Student: The site on this ABC transporter substrate-binding protein from Noviherbaspirillum pedocola offers a strand's backbone hydrogen bonds beside a largely hydrophobic surface dotted with polar groups. How can a 63-residue minibinder satisfy both?

Target: MTVHLIVYFTLARAGAQAIRKVYDMGWRPQQQYMTYVAAFIKSTFEPAGLDKSTGVMSLAYVKDTAQSTWDKDAETIEFKEFMKKYVPNEDVTSGIAVGGYLSAQAIEYVLRQAGDNLTRENVLRQATSLKNVRFKMMLPGLTLNNSSTNYSPYSKFQLLRFNGKEMEQIGEIMSGK

Starting binder: MKLSIFSSFDDGDFSIILVITFDKDDFDEAFEEVLKELGKEFFGDSYLGSQLKAIMKAVKRLT

Computed backbone of the complex, before any changes:
Amino acid sequence: MTVHLIVYFTLARAGAQAIRKVYDMGWRPQQQYMTYVAAFIKSTFEPAGLDKSTGVMSLAYVKDTAQSTWDKDAETIEFKEFMKKYVPNEDVTSGIAVGGYLSAQAIEYVLRQAGDNLTRENVLRQATSLKNVRFKMMLPGLTLNNSSTNYSPYSKFQLLRFNGKEMEQIGEIMSGK
Amino acid sequence: MKLSIFSSFDDGDFSIILVITFDKDDFDEAFEEVLKELGKEFFGDSYLGSQLKAIMKAVKRLT
């Protein structure tokens, strides 16, 4: 049996256009994957067409708020309360919201590591030397590790599939190595 | 196996789209070779390389 696979390494706009084009051409690959940075309902699947996006998969490295899996998770509850209090107009199910939350934690951590030495050189050094660092909303068991020469930051992923309404968790967390 | 790569970069928006066609019976051997070649040649030890490796494992699980 011949298998057809598409992998989209895109941002939201190009991803939506590609999904729509594949569907409108009548092409039905067995599996479609999109990088997680673009695999969001509001930014990508709605503009592409929810029906045309059904079955598109991605590999999350955060507790995705567009699925019900994490609704009772303490970190997710804390994240949603933070957003309600400080950024009430932002959609908590958007990747931008969770991404911003993670970025803020990373910035705070780097500044704490830099201490009183806030030179650009030292801040950059701290930002490129993360060892076993975890921030709230990262998947359980996932840590960040980087260097100036190694860009393999994620060791674990959760497979998700869009079902036309939400992202469904498929199976257990997978190794990225 | 057939691998097609489509790429563009336009005004801050980019895409790299892989279209991979393979025979299910040859999956393990072909995909190990593709992971070795594409992961090393195009993505290395980058974020995209890690994503590609995880995708190929998901494809194996689901086929």

Tutor: Its second strand pairs with the target's backbone from Met1 to Phe9, while its second helix covers target Phe9, Tyr33, Leu59 and Phe157. All structures and outcomes here are model predictions, untested by experiment.

Student: Might the S15E/Y47D/S50E/M56A variant bind more poorly than the start, our first baseline?

Tutor: Yes, much poorer binding is expected. On the helix, Asp47 loses tyrosine's packing and hydrogen bond with target Tyr61, plausibly because it is too short. Glu15 and Glu50 keep their predecessors' contacts, and Ala56 gives up only a marginal one.

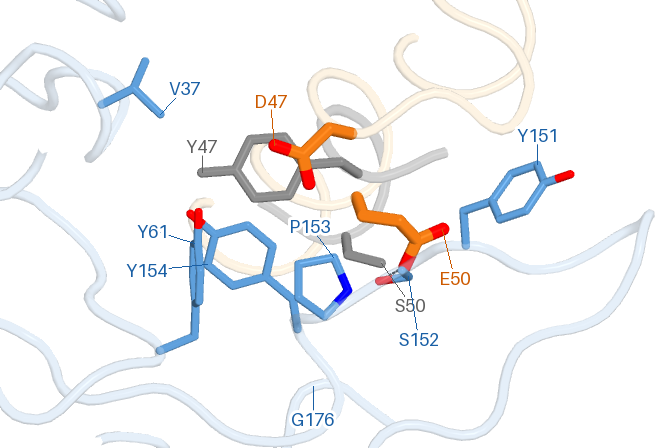
Y47D and S50E near target Tyr61 and Ser152, with old side chains gray, new ones orange and target residues blue. Only one of the repeated predictions is pictured each time, with dashes for its possible hydrogen bonds; the text goes by what most predictions agree on, which may be fewer bonds.

Student: Would S46W/A54V/I55Y change binding?

Tutor: Yes, it is predicted to weaken greatly. Trp46, in a loop, finds no stable partner, while Val54 reaches more of the target. Tyr55 leaves target Val7 and Leu59 for Leu5, Gln31 and others, so its ring may not fit where isoleucine sat.

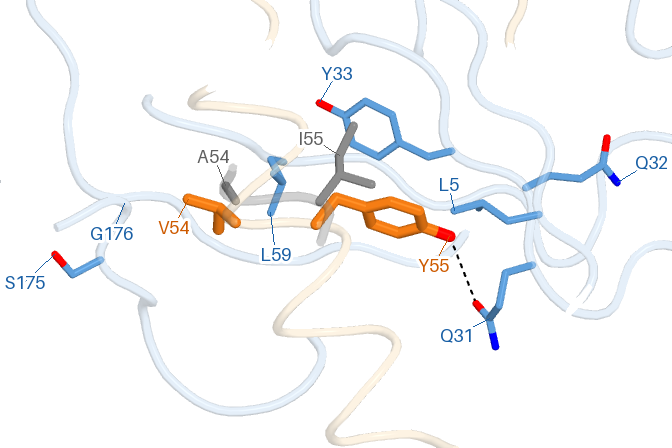
I55Y and A54V near target Leu5, Gln31, Tyr33 and Leu59.

Student: Suppose V19T/D45F/T63L were present. Would this be a poorer binder?

Tutor: No, about as good in the model, and the baseline stays. Thr19 loses valine's packing against target Trp27, Leu63 at the tail settles against target Val3, and Phe45 makes no lasting contact. Small gains and losses may cancel.

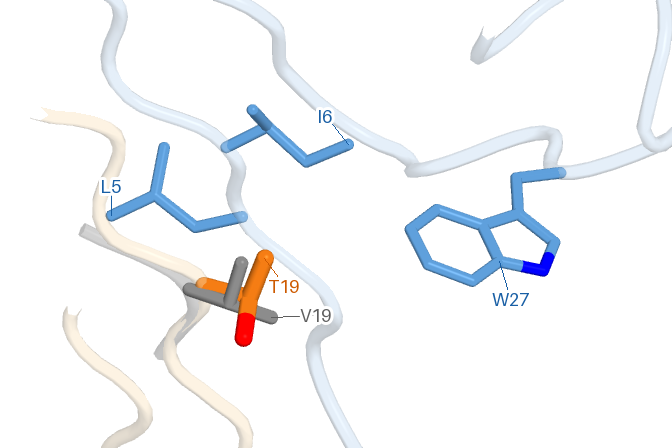
V19T near target Leu5, Ile6 and Trp27.

Student: Is F14Y/S50R/Q51E worth it?

Tutor: Probably, yes: a gain is predicted, making this the baseline. Gln51 hydrogen-bonded to target Leu59's backbone; Glu51 instead bonds to target Thr35, Tyr154 and the Tyr36 backbone. Hydroxyls and backbone amides suit a carboxylate, making it the likeliest contributor, since Tyr14 and Arg50 only graze the target.

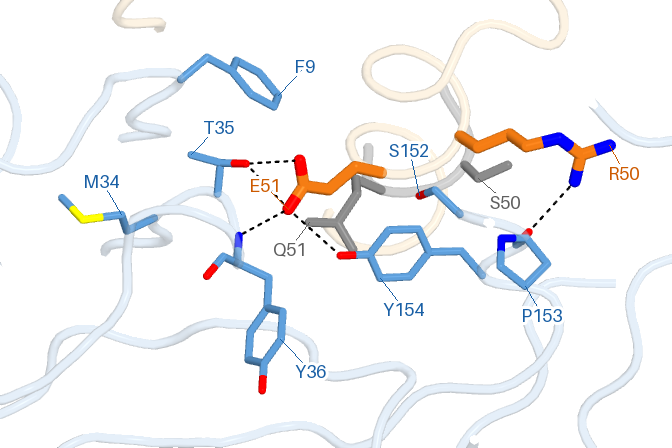
Q51E and S50R near target Thr35, Tyr36, Ser152 and Tyr154.

Student: Does L18I/D23K bind less or more avidly than that baseline?

Tutor: Less avidly, by prediction. Ile18 keeps the strand's backbone bond to target Val7 but stops packing against it. Position 23 stays peripheral while reversing its charge. Either edit could be responsible.

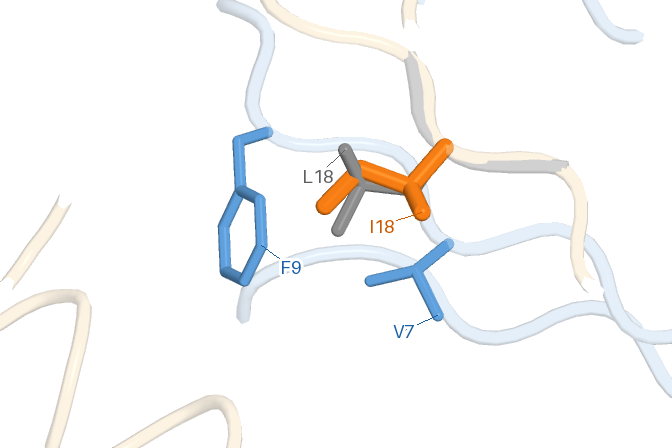
L18I beside target Val7 and Phe9.

Student: Might L18I/D25E/A54M bind more poorly?

Tutor: Yes, poorer binding is expected. Ile18 behaves as before, and Glu25 only brushes target Met1. Met54 reaches toward target Met174 and Gly176 but leaves Tyr154, as do binder Tyr47 and Glu51. Extra bulk may push the helix off that tyrosine.

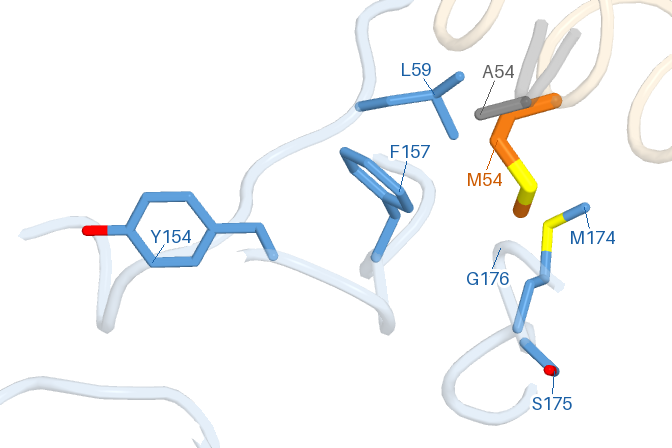
A54M among target Tyr154, Phe157, Met174 and Gly176.

Student: Would S15E/V19I/I20V/A58G make any difference?

Tutor: Yes, far weaker binding is predicted, with no reliable placement to read contacts from. Ile20 had packed against target Leu5, and Ala58 against target Tyr33 and Leu159. Trimming both could leave gaps, and glycine tends to loosen helices.

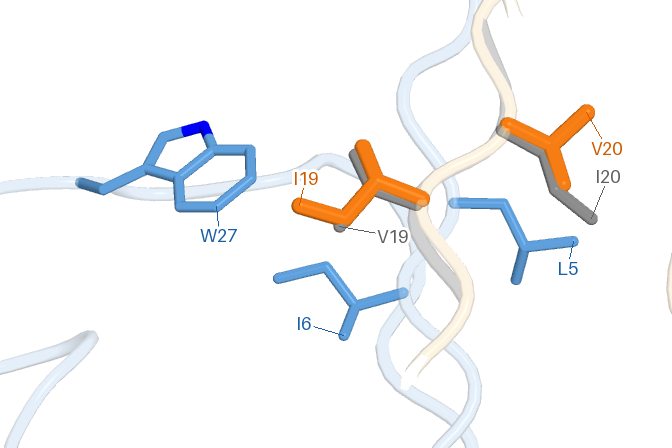
I20V and V19I near target Leu5, Ile6 and Trp27.

Student: Suppose we take L38F/K57Q. A poorer binder?

Tutor: No, a better one in the model, and our new baseline. Phe38, on the first helix, reaches target Phe9, which leucine did not hold. Lys57 bonded to target Gly176's backbone; Gln57, able to donate and accept, bonds to the backbone of target Ser175 and Lys177 and packs against Phe157. Both edits may help, despite lost salt bridges to target Arg13.

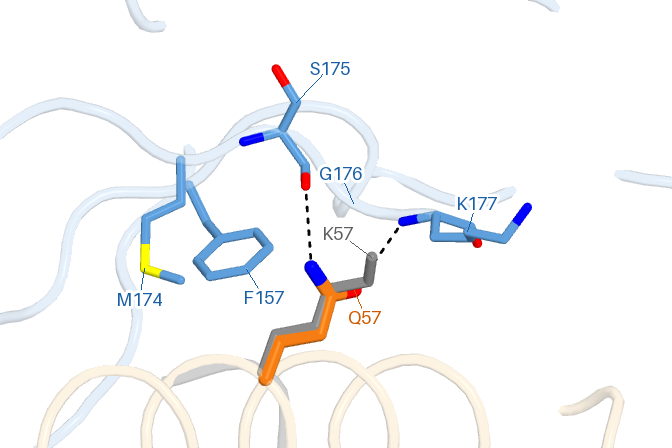
K57Q beside target Phe157, Ser175, Gly176 and Lys177.

Student: Is Y47E/L62F worthwhile?

Tutor: Probably not; binding is predicted to fall. Glu47 loses the bond to target Tyr61 and the ring's packing against target Pro153 and Tyr154. Phe62, near the helix's end, trades target Met57 for Ile170, which apparently does not compensate.

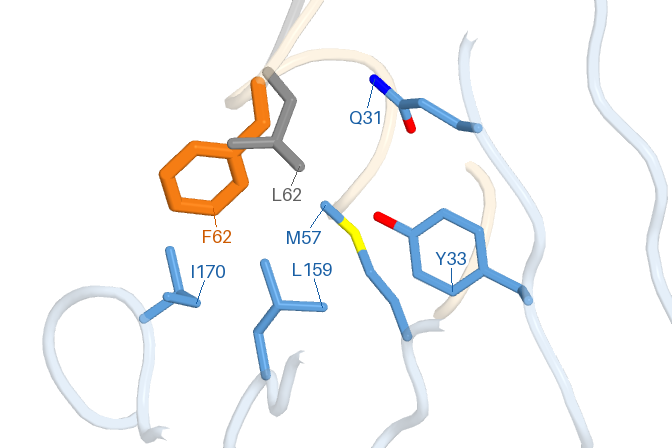
L62F among target Gln31, Met57, Leu159 and Ile170.

Student: Does I16W/Y47V/V59Q bind less or more avidly?

Tutor: Less avidly, the model suggests. Trp16 keeps its backbone bond to target Phe9 but loses the packing, and Val47 retains only target Pro153. Gln59 adds hydrogen bonds to target Gln31 and Tyr33, seemingly too little to repay those losses.

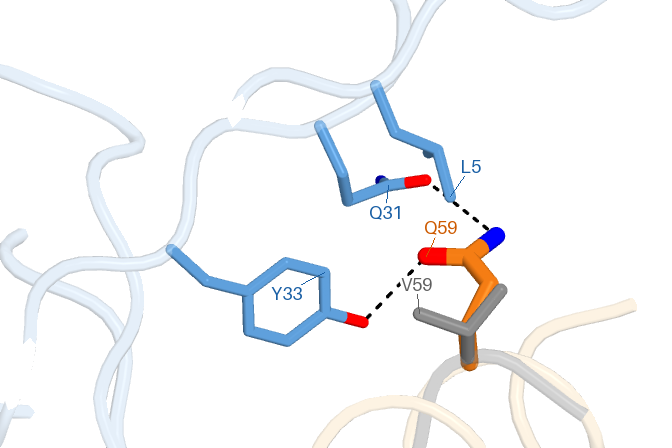
V59Q beside target Leu5, Gln31 and Tyr33.

Student: Might L18F/R50S/E51Q/A58R bind more poorly?

Tutor: Yes, far poorer binding is expected. In the current baseline, Arg50 hydrogen-bonds to target Asn150 and the Tyr151 backbone; serine loses both. Gln51 keeps target Thr35 but drops Tyr36 and Tyr154. Phe18 changes little, while Arg58 finds hydrogen bonds but brings a large charged group into a hydrophobic spot. The lost polar network is a likely cause, though not isolated.

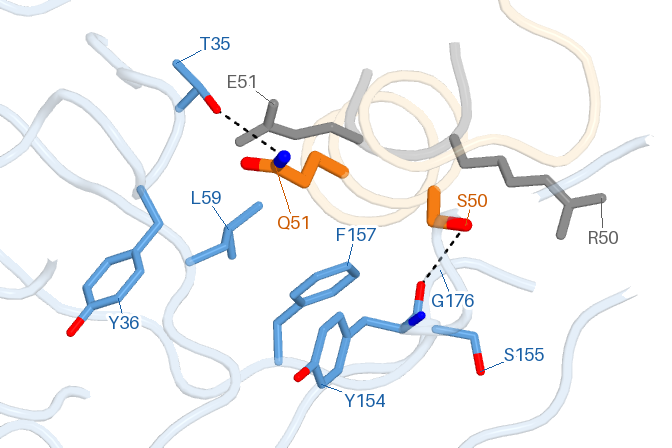
E51Q and R50S near target Thr35, Tyr36, Tyr154 and Phe157.

Student: Would V19T/Q57K alter binding?

Tutor: Yes, it should weaken, by prediction. Thr19 still rests against target Trp27. Lys57 keeps the bond to target Lys177's backbone but loses target Ser175 and Phe157. Since V19T appeared in a neutral variant, losing glutamine seems the likelier cause.

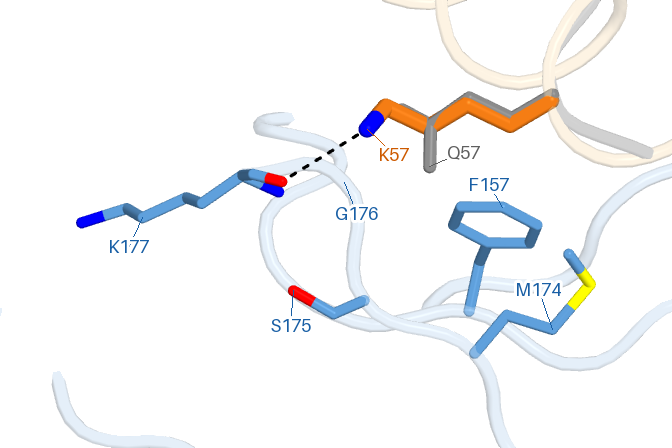
Q57K near target Phe157, Ser175, Gly176 and Lys177.

Student: Suppose L18W/F22W/F38V/A54M were present. Poorer?

Tutor: Yes, predicted to be much poorer. Both strand tryptophans keep their backbone bonds, and Trp22 adds target Leu5. But Val38 no longer reaches target Phe9, and Met54 again coincides with lost packing against target Tyr154.

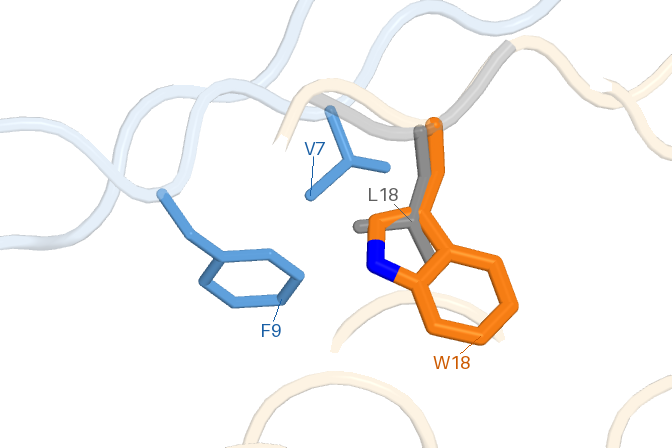
L18W beside target Val7 and Phe9.

Student: Is Y47N/I55Q/V59P worth having?

Tutor: Probably not; a large drop is predicted. The binder shifts, and all three positions lose stable contact. Gln55 puts a polar amide where isoleucine met target Val7, Phe9, Tyr33 and Leu59, and proline probably disrupts the helix.

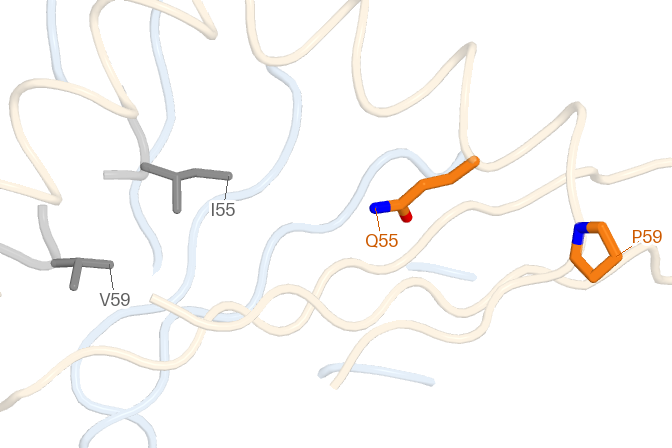
I55Q and V59P, with the old binder laid onto the new pose and no target residue near enough to draw.

Student: Does F22H/L48I/L52F/Q57Y bind less or more avidly?

Tutor: Far less avidly, in the model, and its position is too uncertain for contacts to explain why. Leu48 and Leu52 had both packed against target Phe9, so reshaping them may spoil that fit, while Tyr57 lacks glutamine's amide.

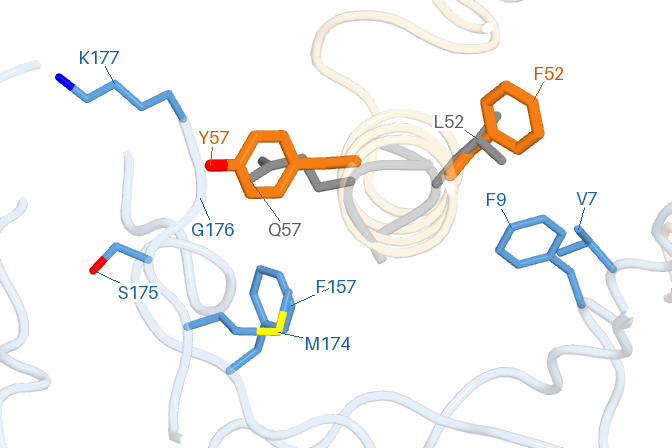
Q57Y and L52F near target Val7, Phe9, Phe157 and Ser175.

Student: Might I17T/F22H/R50K bind more poorly?

Tutor: Yes, much poorer binding is expected. Thr17 and His22 keep their contacts with target Tyr8 and Val3, though with more polar side chains. Lys50 keeps the charge but loses the bonds to target Asn150 and Tyr151, hinting that arginine's guanidinium matters. The contacts hardly explain so large a drop.

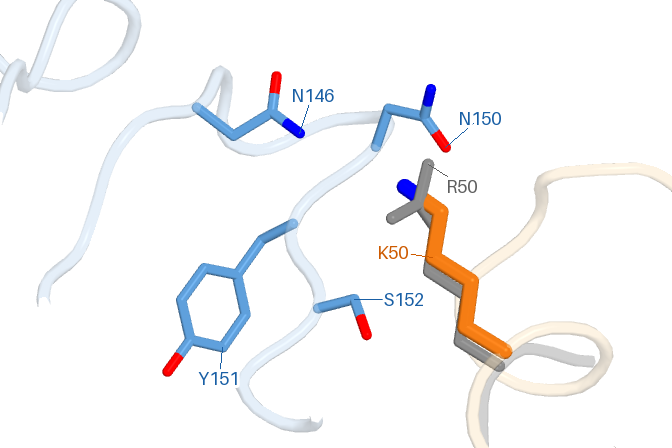
R50K near target Asn150, Tyr151 and Ser152.

Student: Would S15E/L18I/V19T/T63L bind any differently?

Tutor: Yes, more strongly by prediction, so it becomes the baseline. Glu15 firms up contact with target Thr10, Thr19 adds target Ile6, and binder Tyr14 now packs against target Phe9, Thr10 and Leu11. Ile18 and Leu63 keep the same partners. The strand may sit more snugly, but no edit earns sole credit, and each also appeared in a variant that did not improve.

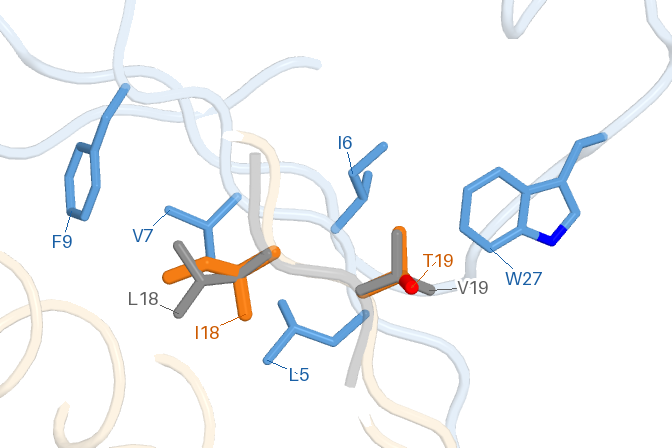
L18I and V19T near target Ile6, Val7, Phe9 and Trp27.

Student: Which design is best overall?

Tutor: That one, carrying F14Y/S15E/L18I/V19T/L38F/S50R/Q51E/K57Q/T63L. It is predicted to bind far better than the start, with a confidently modelled interface.

Final binder: MKLSIFSSFDDGDYEIIITITFDKDDFDEAFEEVLKEFGKEFFGDSYLGRELKAIMQAVKRLL

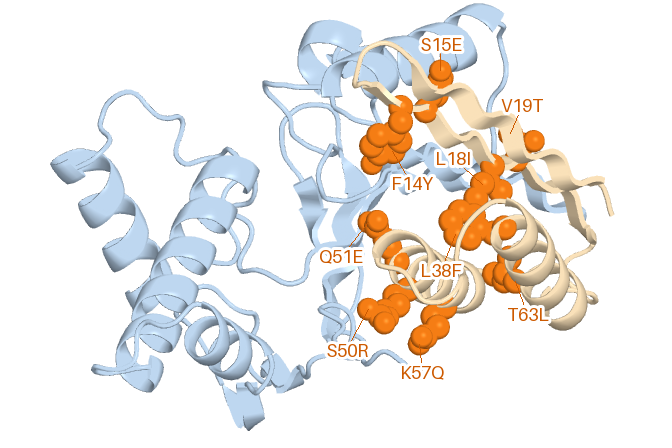
The whole final complex, target pale blue and binder pale orange, with side chains that differ from the start as orange spheres.

Student: What does this target want from a binder?

Tutor: The predictions favor a strand whose positions 16, 18, 20, 22 and 24 pair with the target's backbone, backed by hydrophobic side chains. Binder Ile16, Ile18, Phe38, Leu48, Leu52 and Ile55 surround target Phe9, while Val59 and Leu62 extend the cover. Small alanines at 54 and 58 seem to let the helix lie close.

At the polar edge they favor Tyr47 for packing and hydrogen bonding, Arg50 toward target Asn150, Glu51 among hydroxyl and backbone donors, and Gln57 along the target's tail.

With edits always combined, individual preferences remain inferences. Still, the predictions argue against replacing Tyr47's ring, enlarging position 54, putting bulky or polar side chains at 55, placing histidine at 22, and introducing glycine or proline into the binding helix.